# Side-chain edits in a minibinder against a YhcH/YjgK/YiaL family protein

A lysine on a strand of the target, a YhcH/YjgK/YiaL family protein from Oscillospiraceae, plays a double role at this site: the starting binder rests a leucine against it and pairs an aspartate with its charge. The binder is a helical miniprotein of 68 residues.

Target sequence: MIVTTIDKLDFYSEVPYARDIMSFIENFKKTDMAPGRYDIHGDDLFAAVSRYDTEPREQRKFESHRKYIDLQIVLDGSEEMDWAPIDLLNMTDNGFERGDDIAFYEGTELSTVILGGDQCAVLFPEDGHRPNVMHKNINNVLKIVFKIKNNE

Starting binder sequence: NELKNLSPAQRDFLERALDDPDFRRILQRLGPKGGRSYLIQRALDAPEAKMTLKQINAMVAEGERRLQ

Folding the sequences together gives this model.
């Protein structure tokens, strides 16, 4: 997992399309784009914009992805995201067998990140993460999730 | 109707989402805006479906009808 700020994304060679991602976010701040899916480079890079209320931790599940790397950023509000390597979690739903790019897990976090402001998290296939967790109070959150195709 | 001409991948996503107890819970608790946001995020995990926002909104409306 990489936790950084938007202005540092192009410091990390592990983040493909960092400049395209930075440009999308800058344009989003200027135009206040609607919720939905946005294709940036076809199936190689796309994003979802959503506005939602966070939930108590006990209502959230750990998840992981194999086909895509996640880059998650909260542009308005704040949320907690729990993290643990998937080797320390118990898979409870294997969506990969259904052709989905997700599995769900139960277990205990090793770390928790607060997403808000210009902070972002990059999540690789080994990174089990539990996002959308309430931070202090239930918050209305504006989030972008980028999907970066994993060539491995 | 936005749900009439779905591809096979889109229909599979729709059927699994409408049967998803987490979608029903979120829709009951957080209303149609919460349901929409849940489905937008779930659609990222089924990238072959390429659901449009109009299709997702129609799925939220169908989910609300099924709760009644």
């Amino acid at each position: 997992m990489i936790v950084t700020t938007i202005d540092k994304l192009d410091f990390y060679s592990e983040v493909p399309y960092a400049r395209d991602i930075m440009s999308f976010i800058e344009n989003f701040k200027k135009t206040d784009m609607a919720p939905g899916r946005y294709d940036i480079h076809g199936d190689d890079l796309f994003a979802a914009v959503s506005r939602y209320d966070t939930e108590p931790r006990e209502q959230r599940k750990f998840e992981s992805h194999r086909k895509y790397i996640d880059l998650q950023i909260v542009l308005d509000g704040s949320e907690e995201m729990d993290w643990a390597p998937i080797d320390l979690l118990n898979m409870t739903d294997n969506g990969f067998e259904r052709g989905d790019d997700i599995a769900f897990y139960e277990g205990t976090e090793l770390s928790t990140v607060i997403l808000g402001g210009d902070q972002c998290a990059v999540l690789f296939p080994e990174d089990g993460h539990r996002p959308n967790v309430m931070h202090k109070n239930i918050n209305n959150v504006l989030k972008i999730v980028f999907k970066i195709k994993n060539n491995e | 109707n936005e749900l009439k001409n779905l591809s096979p991948a889109q229909r599979d996503f729709l059927e699994r989402a409408l049967d998803d107890p987490d979608f029903r819970r979120i829709l009951q608790r957080l209303g149609p805006k919460g349901g929409r946001s849940y489905l937008i995020q779930r659609a990222l995990d089924a990238p072959e479906a390429k659901m449009t926002l109009k299709q997702i909104n129609a799925m939220v409306a169908e989910g609300e009808r099924r709760l009644q």

Nothing here is measured: the structures are predicted, and each effect on binding is judged from a model's rating of the interface. Every round edits the baseline, meaning the best design so far.

## Round 1: p.Gly34Thr

The edit p.Gly34Thr, in binder helix 3, is predicted to be helpful. Glycine has no lasting contact here, whereas threonine lies against target Tyr52 and hydrogen bonds to the backbone of target Asp53. Its methyl and hydroxyl groups plausibly suit a strand offering both a ring and a polar backbone. Nearby, target Glu55 loses its salt bridge with binder Arg29 and gains packing from binder Leu30. Thr34 joins the baseline.

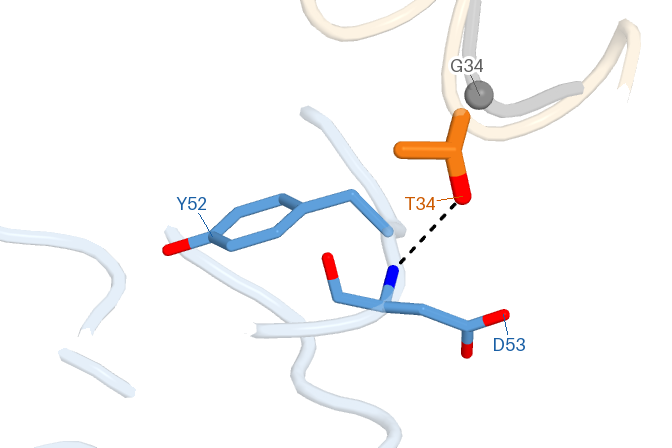
The edit p.Gly34Thr beside target Tyr52 and Asp53, with the old residue in gray, the new one in orange and target residues in blue. Throughout, dashed lines are the polar contacts of just the one model drawn; some don't hold up in repeat predictions, and the text doesn't count them.

## Round 2: p.Asp22Glu

With p.Asp22Glu in helix 2, predicted affinity falls. Binder Asp22 forms a salt bridge with target Lys61, but the longer glutamate gives this up and sits near the like-charged target Glu55. Binder Arg25 also loses contacts with target Gln59, and binder Thr34 slips off Tyr52. Reach seems to matter as well as charge, and Asp22 stays.

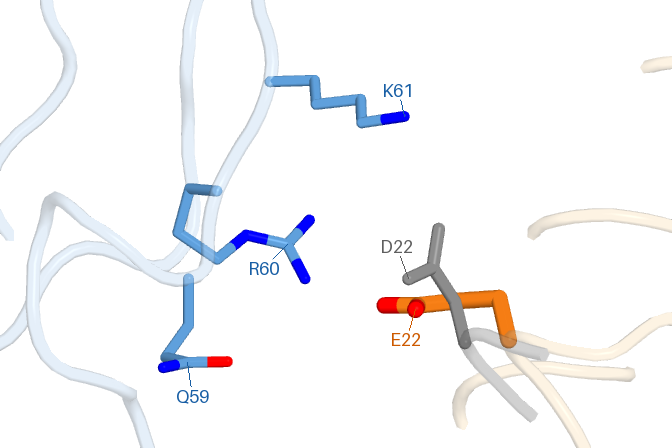
The edit p.Asp22Glu with target Gln59, Arg60 and Lys61.

## Round 3: p.Leu44Ala

In helix 3, p.Leu44Ala comes out far ahead in the prediction. Leucine touches target Phe46, Ala48, Val145 and Lys147, while alanine reaches only Phe46 and Lys147. Binder Ser37, meanwhile, gains packing against target Ser50. One reading is that leucine is too bulky for this patch, and a methyl group lets the helix settle better on the strands. Ala44 is carried forward.

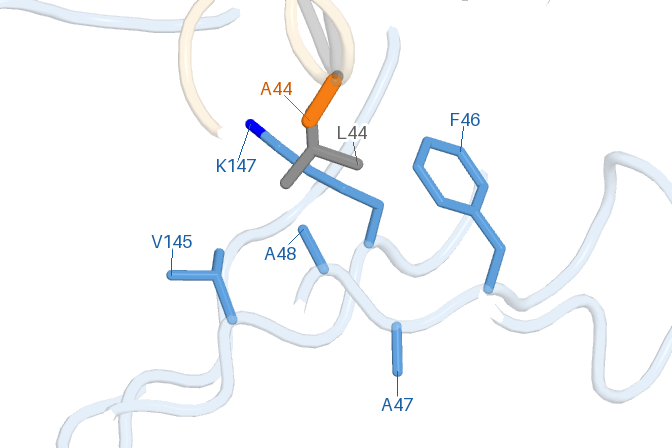
The edit p.Leu44Ala among target Phe46, Ala48, Val145 and Lys147.

## Round 4: p.Lys33His and p.Lys50Glu

Together, p.Lys33His in helix 3 and p.Lys50Glu in the following loop are computed to be strongly unfavorable. Binder residue 33 only grazes target Arg51 in either form. Binder Lys50 has a salt bridge with target Asp43, despite the nearby positive Arg37, and glutamate finds no stable partner. Binder Pro47 also leaves target Tyr68. The lost bridge is a likely cause, though the edits are not separated. Neither is kept.

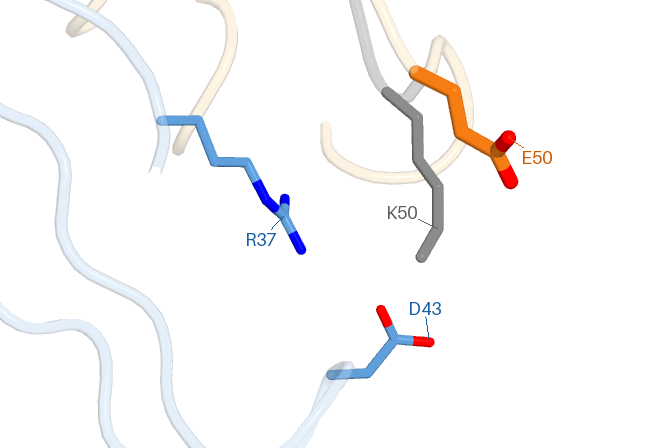
The edit p.Lys50Glu with target Arg37 and Asp43.

## Round 5: p.Leu30Ile and p.Ala46Gly

The variant with p.Leu30Ile in helix 2 and p.Ala46Gly in the loop is inferior by the score. Isoleucine keeps the packing against target Glu55 and adds Asp53, while binder residue 46 still just brushes target Asp100. Binder Lys50 gains packing on target Arg37, but binder Ala44 comes off Lys147 and Pro47 off Tyr68. A flexible glycine may loosen its neighbors, although either edit could be responsible. The baseline stands.

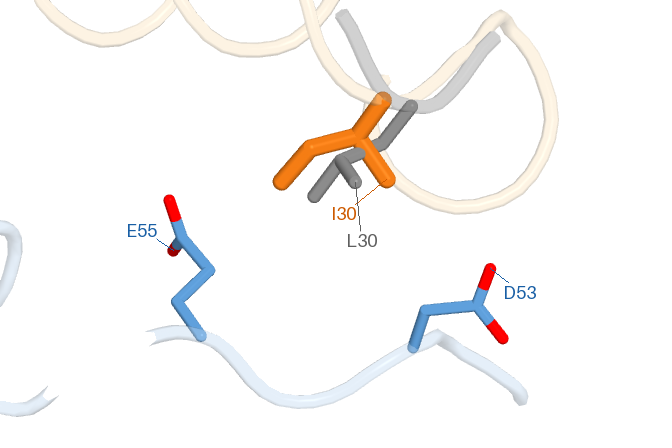
The edit p.Leu30Ile beside target Asp53 and Glu55.

## Round 6: p.Ala44Pro

The helix 3 edit p.Ala44Pro is predicted to be very harmful. Alanine rests on target Phe46 and Lys147, but the proline variant cannot be placed reliably on the target. Proline lacks the amide hydrogen that a helix uses for its backbone bonds, so it probably distorts this segment. Ala44 remains.

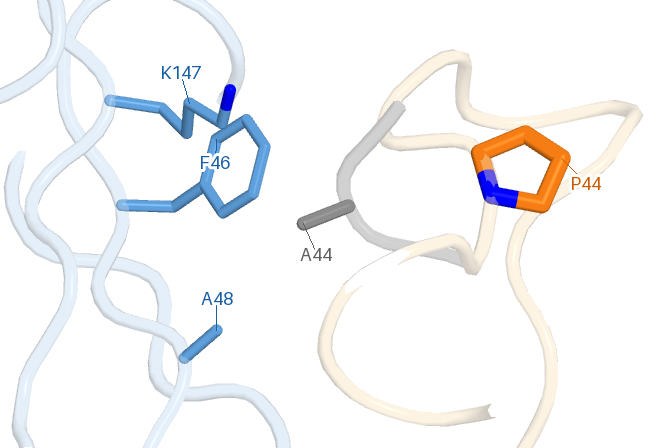
The edit p.Ala44Pro, laid onto the earlier design's pose, with target Phe46, Ala48 and Lys147.

## Round 7: p.Arg16Val and p.Ala44Met

Predicted affinity falls steeply when p.Arg16Val in helix 1 accompanies p.Ala44Met in helix 3. The modelled complex is too uncertain for new contacts to be read. Valine cannot replace the salt bridge from binder Arg16 to target Asp100, and methionine returns bulk to the position facing target Phe46 and Lys147, where leucine trails alanine. Either could contribute, and both are dropped.

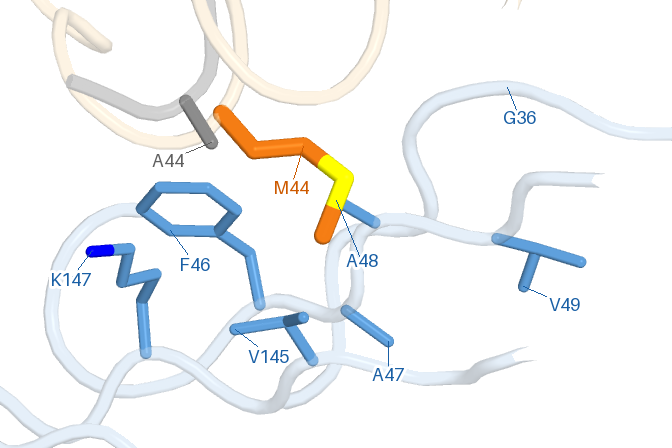
The edit p.Ala44Met, superposed on the earlier design's pose, with target Phe46, Ala48, Val145 and Lys147.

## Round 8: p.Arg42Lys

The design carrying p.Arg42Lys, in helix 3, comes out far behind in the prediction. Binder Arg42 forms a salt bridge with target Glu63 while lying near target Arg60. Lysine has the same charge yet makes no persistent contact, which suggests that the bridge needs arginine's longer reach and broad guanidinium group. The baseline keeps Arg42.

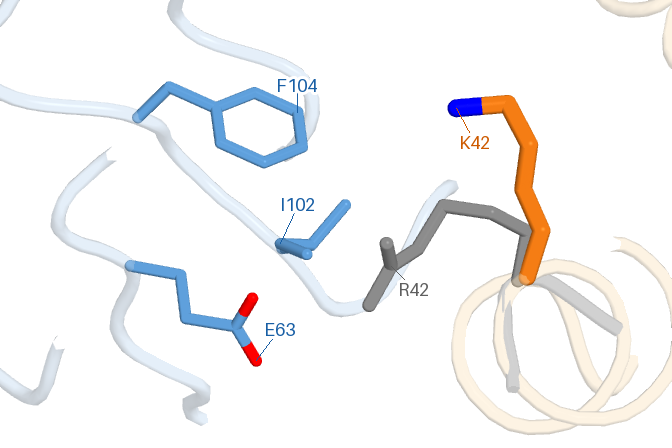
The edit p.Arg42Lys with target Glu63, Ile102 and Phe104.

## Round 9: p.Arg36Trp

Also in helix 3, p.Arg36Trp is computed to be highly unfavorable. Arginine scarcely meets target Pro35. Tryptophan packs against that proline, but binder Ile40 loses its own contact with it. The large indole may win its place at the expense of a better-fitting neighbor, and the edit is set aside.

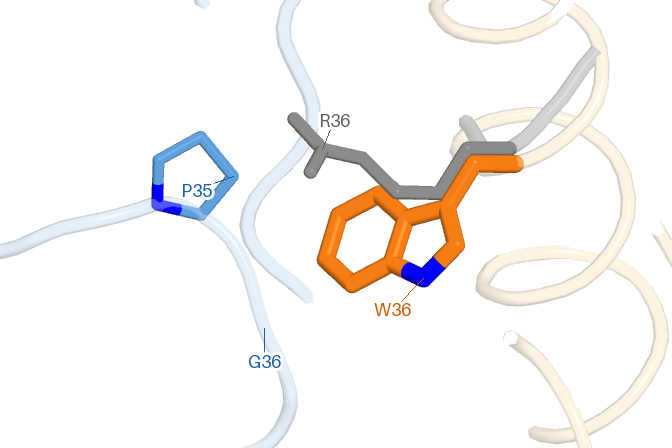
The edit p.Arg36Trp next to target Pro35 and Gly36.

## Round 10: p.Arg16Lys and p.Ser37Asn

Combining p.Arg16Lys in helix 1 with p.Ser37Asn in helix 3 gives a design far inferior by the score. Lysine retains the salt bridge to target Asp100, packs against it and Arg98, and hydrogen bonds to the Arg98 backbone. Asparagine keeps serine's bond to the backbone of target Arg51, while part of its packing moves from Tyr52 to Arg51.

Elsewhere, binder Arg25 loses its bond to the target Gln59 backbone, and binder Leu30 and Thr34 lose their packing on Glu55 and Tyr52. Local gains may therefore come with a poorer overall fit. Neither edit is retained.

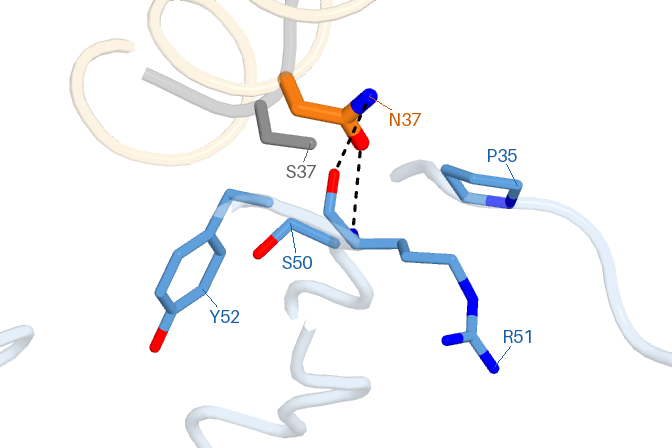
The edit p.Ser37Asn with target Pro35, Ser50, Arg51 and Tyr52.

## Round 11: p.Arg16Lys

On its own, p.Arg16Lys is predicted to be severely harmful. The salt bridge to target Asp100 survives, but lysine presses against the positive target Arg98, and binder Asp12 now lies near Asp100. These modest shifts do not readily explain so large a drop. Because this edit alone is enough, the previous round cannot be pinned on Asn37. Arg16 stays.

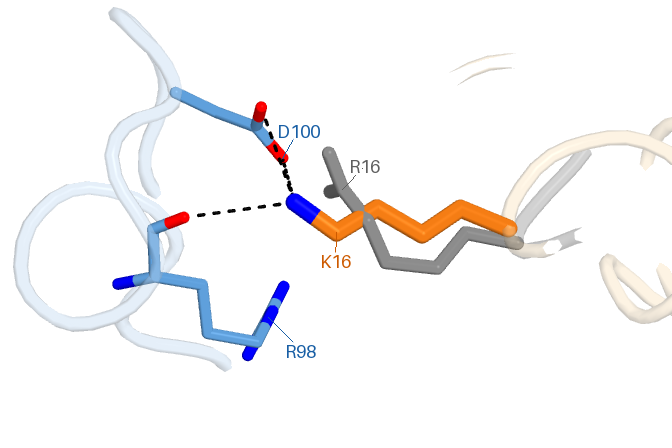
The edit p.Arg16Lys beside target Arg98 and Asp100.

## Round 12: p.Asp45Asn and p.Glu48Gly

With p.Asp45Asn in helix 3 and p.Glu48Gly in the loop, predicted affinity falls sharply, and no dependable binding arrangement emerges. In the baseline, binder Asp45 forms a salt bridge with target Lys147, packs against Ile102 and shares a backbone hydrogen bond with Asp101. Binder Glu48 hardly reaches target Lys67. Neutralizing Asp45 is thus the likelier cause, though a looser loop could matter too. Both edits are discarded.

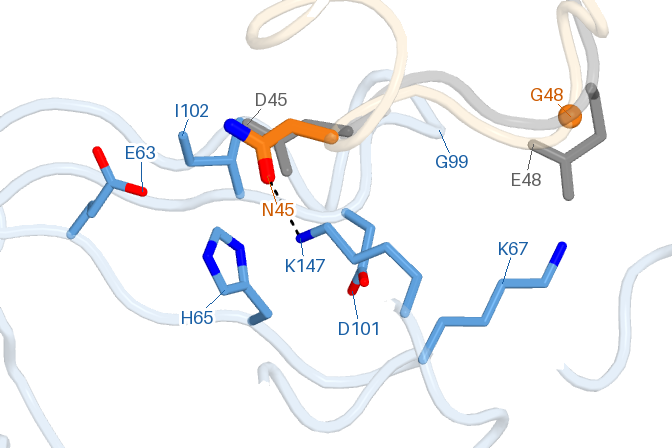
The edits p.Asp45Asn and p.Glu48Gly with target Glu63, His65, Lys67, Asp101, Ile102 and Lys147.

## Round 13: p.Ile40Leu

The helix 3 edit p.Ile40Leu comes out a long way behind in the prediction. Both isomers contact target Pro35 and Gly36, but with leucine, binder Ser37 no longer packs against target Ser50, and binder Arg42 moves away from Arg60. Different branching may shift the helix, though the contacts leave the size of the loss unexplained. Ile40 is retained.

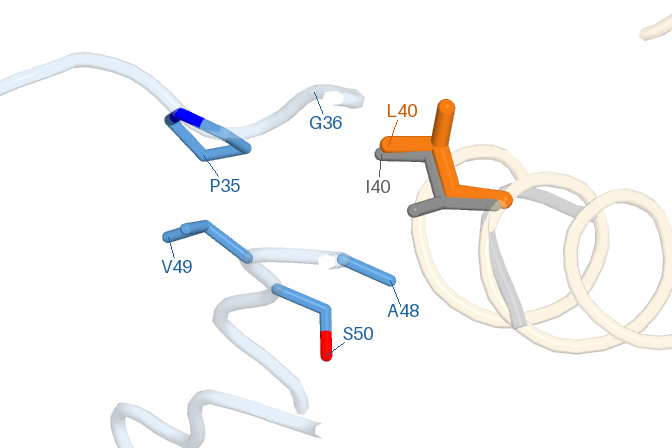
The edit p.Ile40Leu among target Pro35, Gly36, Ala48 and Ser50.

## Round 14: p.Ile40Thr

At the same position, p.Ile40Thr is computed to be very unfavorable. Threonine branches like isoleucine but is shorter and polar, and it keeps target Gly36 while losing Pro35. Binder Arg25 and Thr34 also lose their bonds to the target backbone at Gln59 and Asp53. Taken with leucine, this suggests a need for both isoleucine's shape and its nonpolar bulk. The baseline is unchanged.

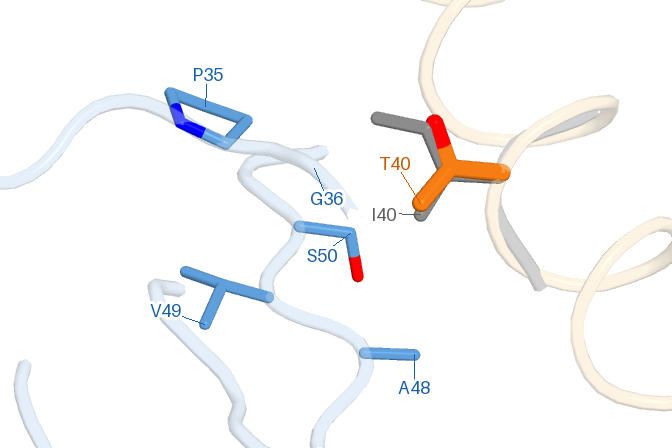
The edit p.Ile40Thr with target Pro35, Gly36, Ala48 and Ser50.

## Round 15: p.Arg36Gln and p.Ser37Gly

With p.Arg36Gln and p.Ser37Gly, adjacent in helix 3, predicted affinity rises. Glutamine, like arginine, only skims target Pro35. Glycine gives up serine's packing against target Ser50 and Tyr52 and its bond to the Arg51 backbone, yet binder Ile40 now reaches target Ala48 and Ser50. Removing a side chain may let Ile40 sit closer to the strands, although neither edit is tested alone. Both enter the baseline.

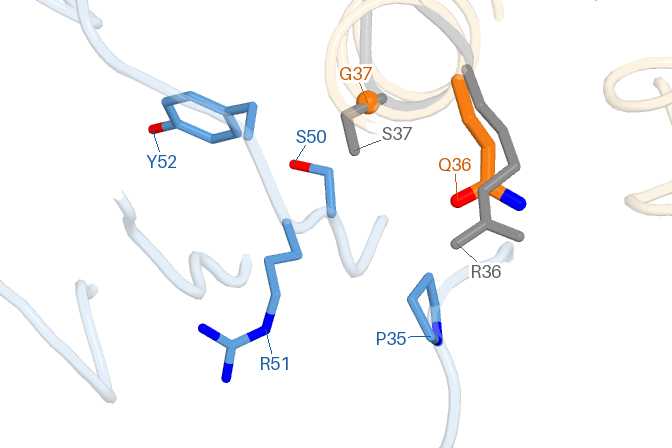
The edits p.Arg36Gln and p.Ser37Gly with target Pro35, Ser50, Arg51 and Tyr52.

## Round 16: p.Leu30His and p.Gln36Trp

The pairing of p.Leu30His in helix 2 and p.Gln36Trp in helix 3 is inferior by the score. Histidine adds target Asp53 to the existing Glu55 contact, and tryptophan lies against target Pro35, but binder Ile40 loses target Ala48. As in round 9, tryptophan coincides with reduced Ile40 packing, which hints at crowding without clearing the histidine. Neither edit goes forward.

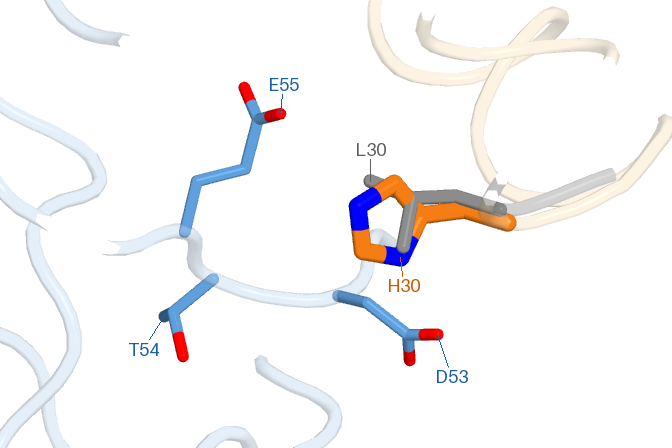
The edit p.Leu30His beside target Asp53, Thr54 and Glu55.

## Round 17: p.Ile26Arg and p.Gln41Asp

Jointly, p.Ile26Arg in helix 2 and p.Gln41Asp in helix 3 are predicted to be highly harmful. Where isoleucine makes little contact, arginine gains a salt bridge with target Glu55 but also approaches the positive Arg60. Aspartate keeps glutamine's hydrogen bond to target Ser50 and loses the one to Asn132, perhaps for lack of reach. Binder Arg42 loses its bridge to target Glu63, and binder Arg25 its bond to the Gln59 backbone. These losses appear to outweigh the new bridge, and both edits are dropped.

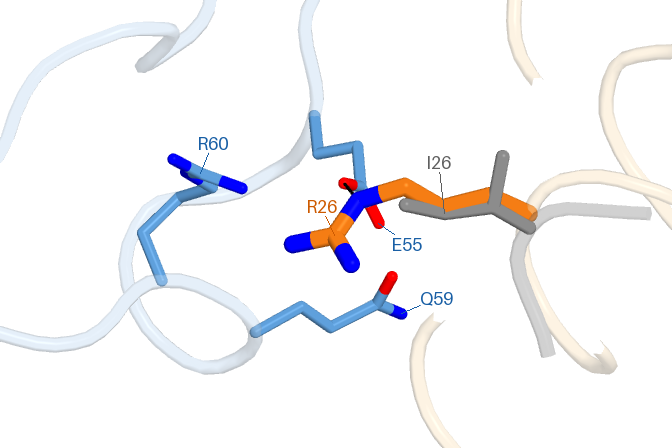
The edit p.Ile26Arg with target Glu55, Gln59 and Arg60.

## Round 18: p.Thr34Ser

In helix 3, p.Thr34Ser is predicted to be harmless, about level with the baseline. Serine preserves the packing against target Tyr52 and the bond to the Asp53 backbone, and binder Leu30 gains contact with Asp53. The shared hydroxyl thus seems more important than threonine's methyl group. With no clear gain, Thr34 stays.

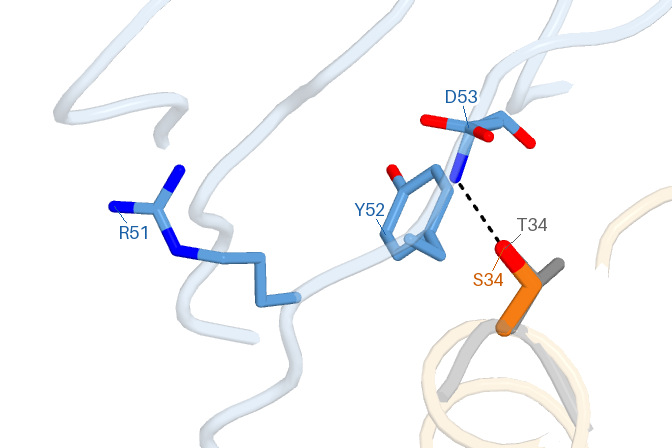
The edit p.Thr34Ser with target Arg51, Tyr52 and Asp53.

## The resulting design

The best design is the baseline from round 15, carrying p.Gly34Thr, p.Arg36Gln, p.Ser37Gly and p.Leu44Ala. It comes out far ahead of the start in the prediction, and its interface is modelled with confidence.

Final binder sequence: NELKNLSPAQRDFLERALDDPDFRRILQRLGPKTGQGYLIQRAADAPEAKMTLKQINAMVAEGERRLQ

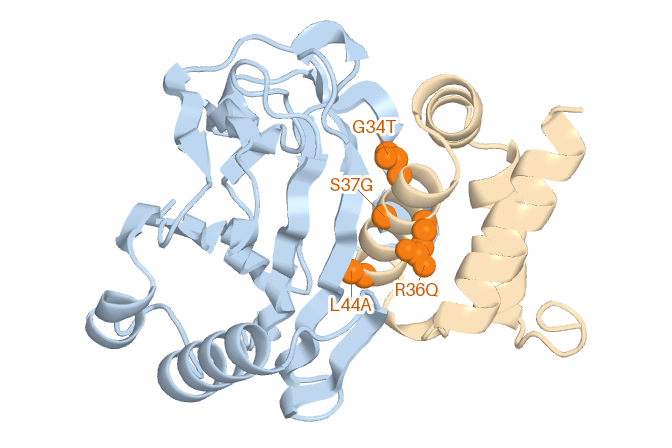
The whole final complex, with the target in pale blue, the binder in pale orange and side chains that differ from the start as orange spheres.

## What this target wants from a binder

The predictions favor a helix 3 that fits closely against the target's strands. That means a small hydroxyl side chain at binder position 34 for target Tyr52 and Asp53, isoleucine at 40 for Pro35, Ala48 and Ser50, and alanine at 44 for Phe46 and Lys147. Binder Gln36 and Gly37 are favored as a pair.

Around this core, the predictions favor charges with the appropriate reach: binder Arg16 for target Asp100, Asp22 for Lys61 and Arg42 for Glu63. The links from binder Gln41 to target Ser50 and Asn132, Asp45 to Lys147 and Lys50 to Asp43 also look worth keeping, though that evidence comes from paired edits. Binder Arg25 and Pro47 contribute modelled contacts but are never varied.

The computed outcomes argue against bulk or proline at binder position 44, tryptophan at 36, and seemingly conservative swaps at 16, 22, 40 and 42. On this surface, they can favor a smaller side chain that touches less of the target when its neighbors then fit better.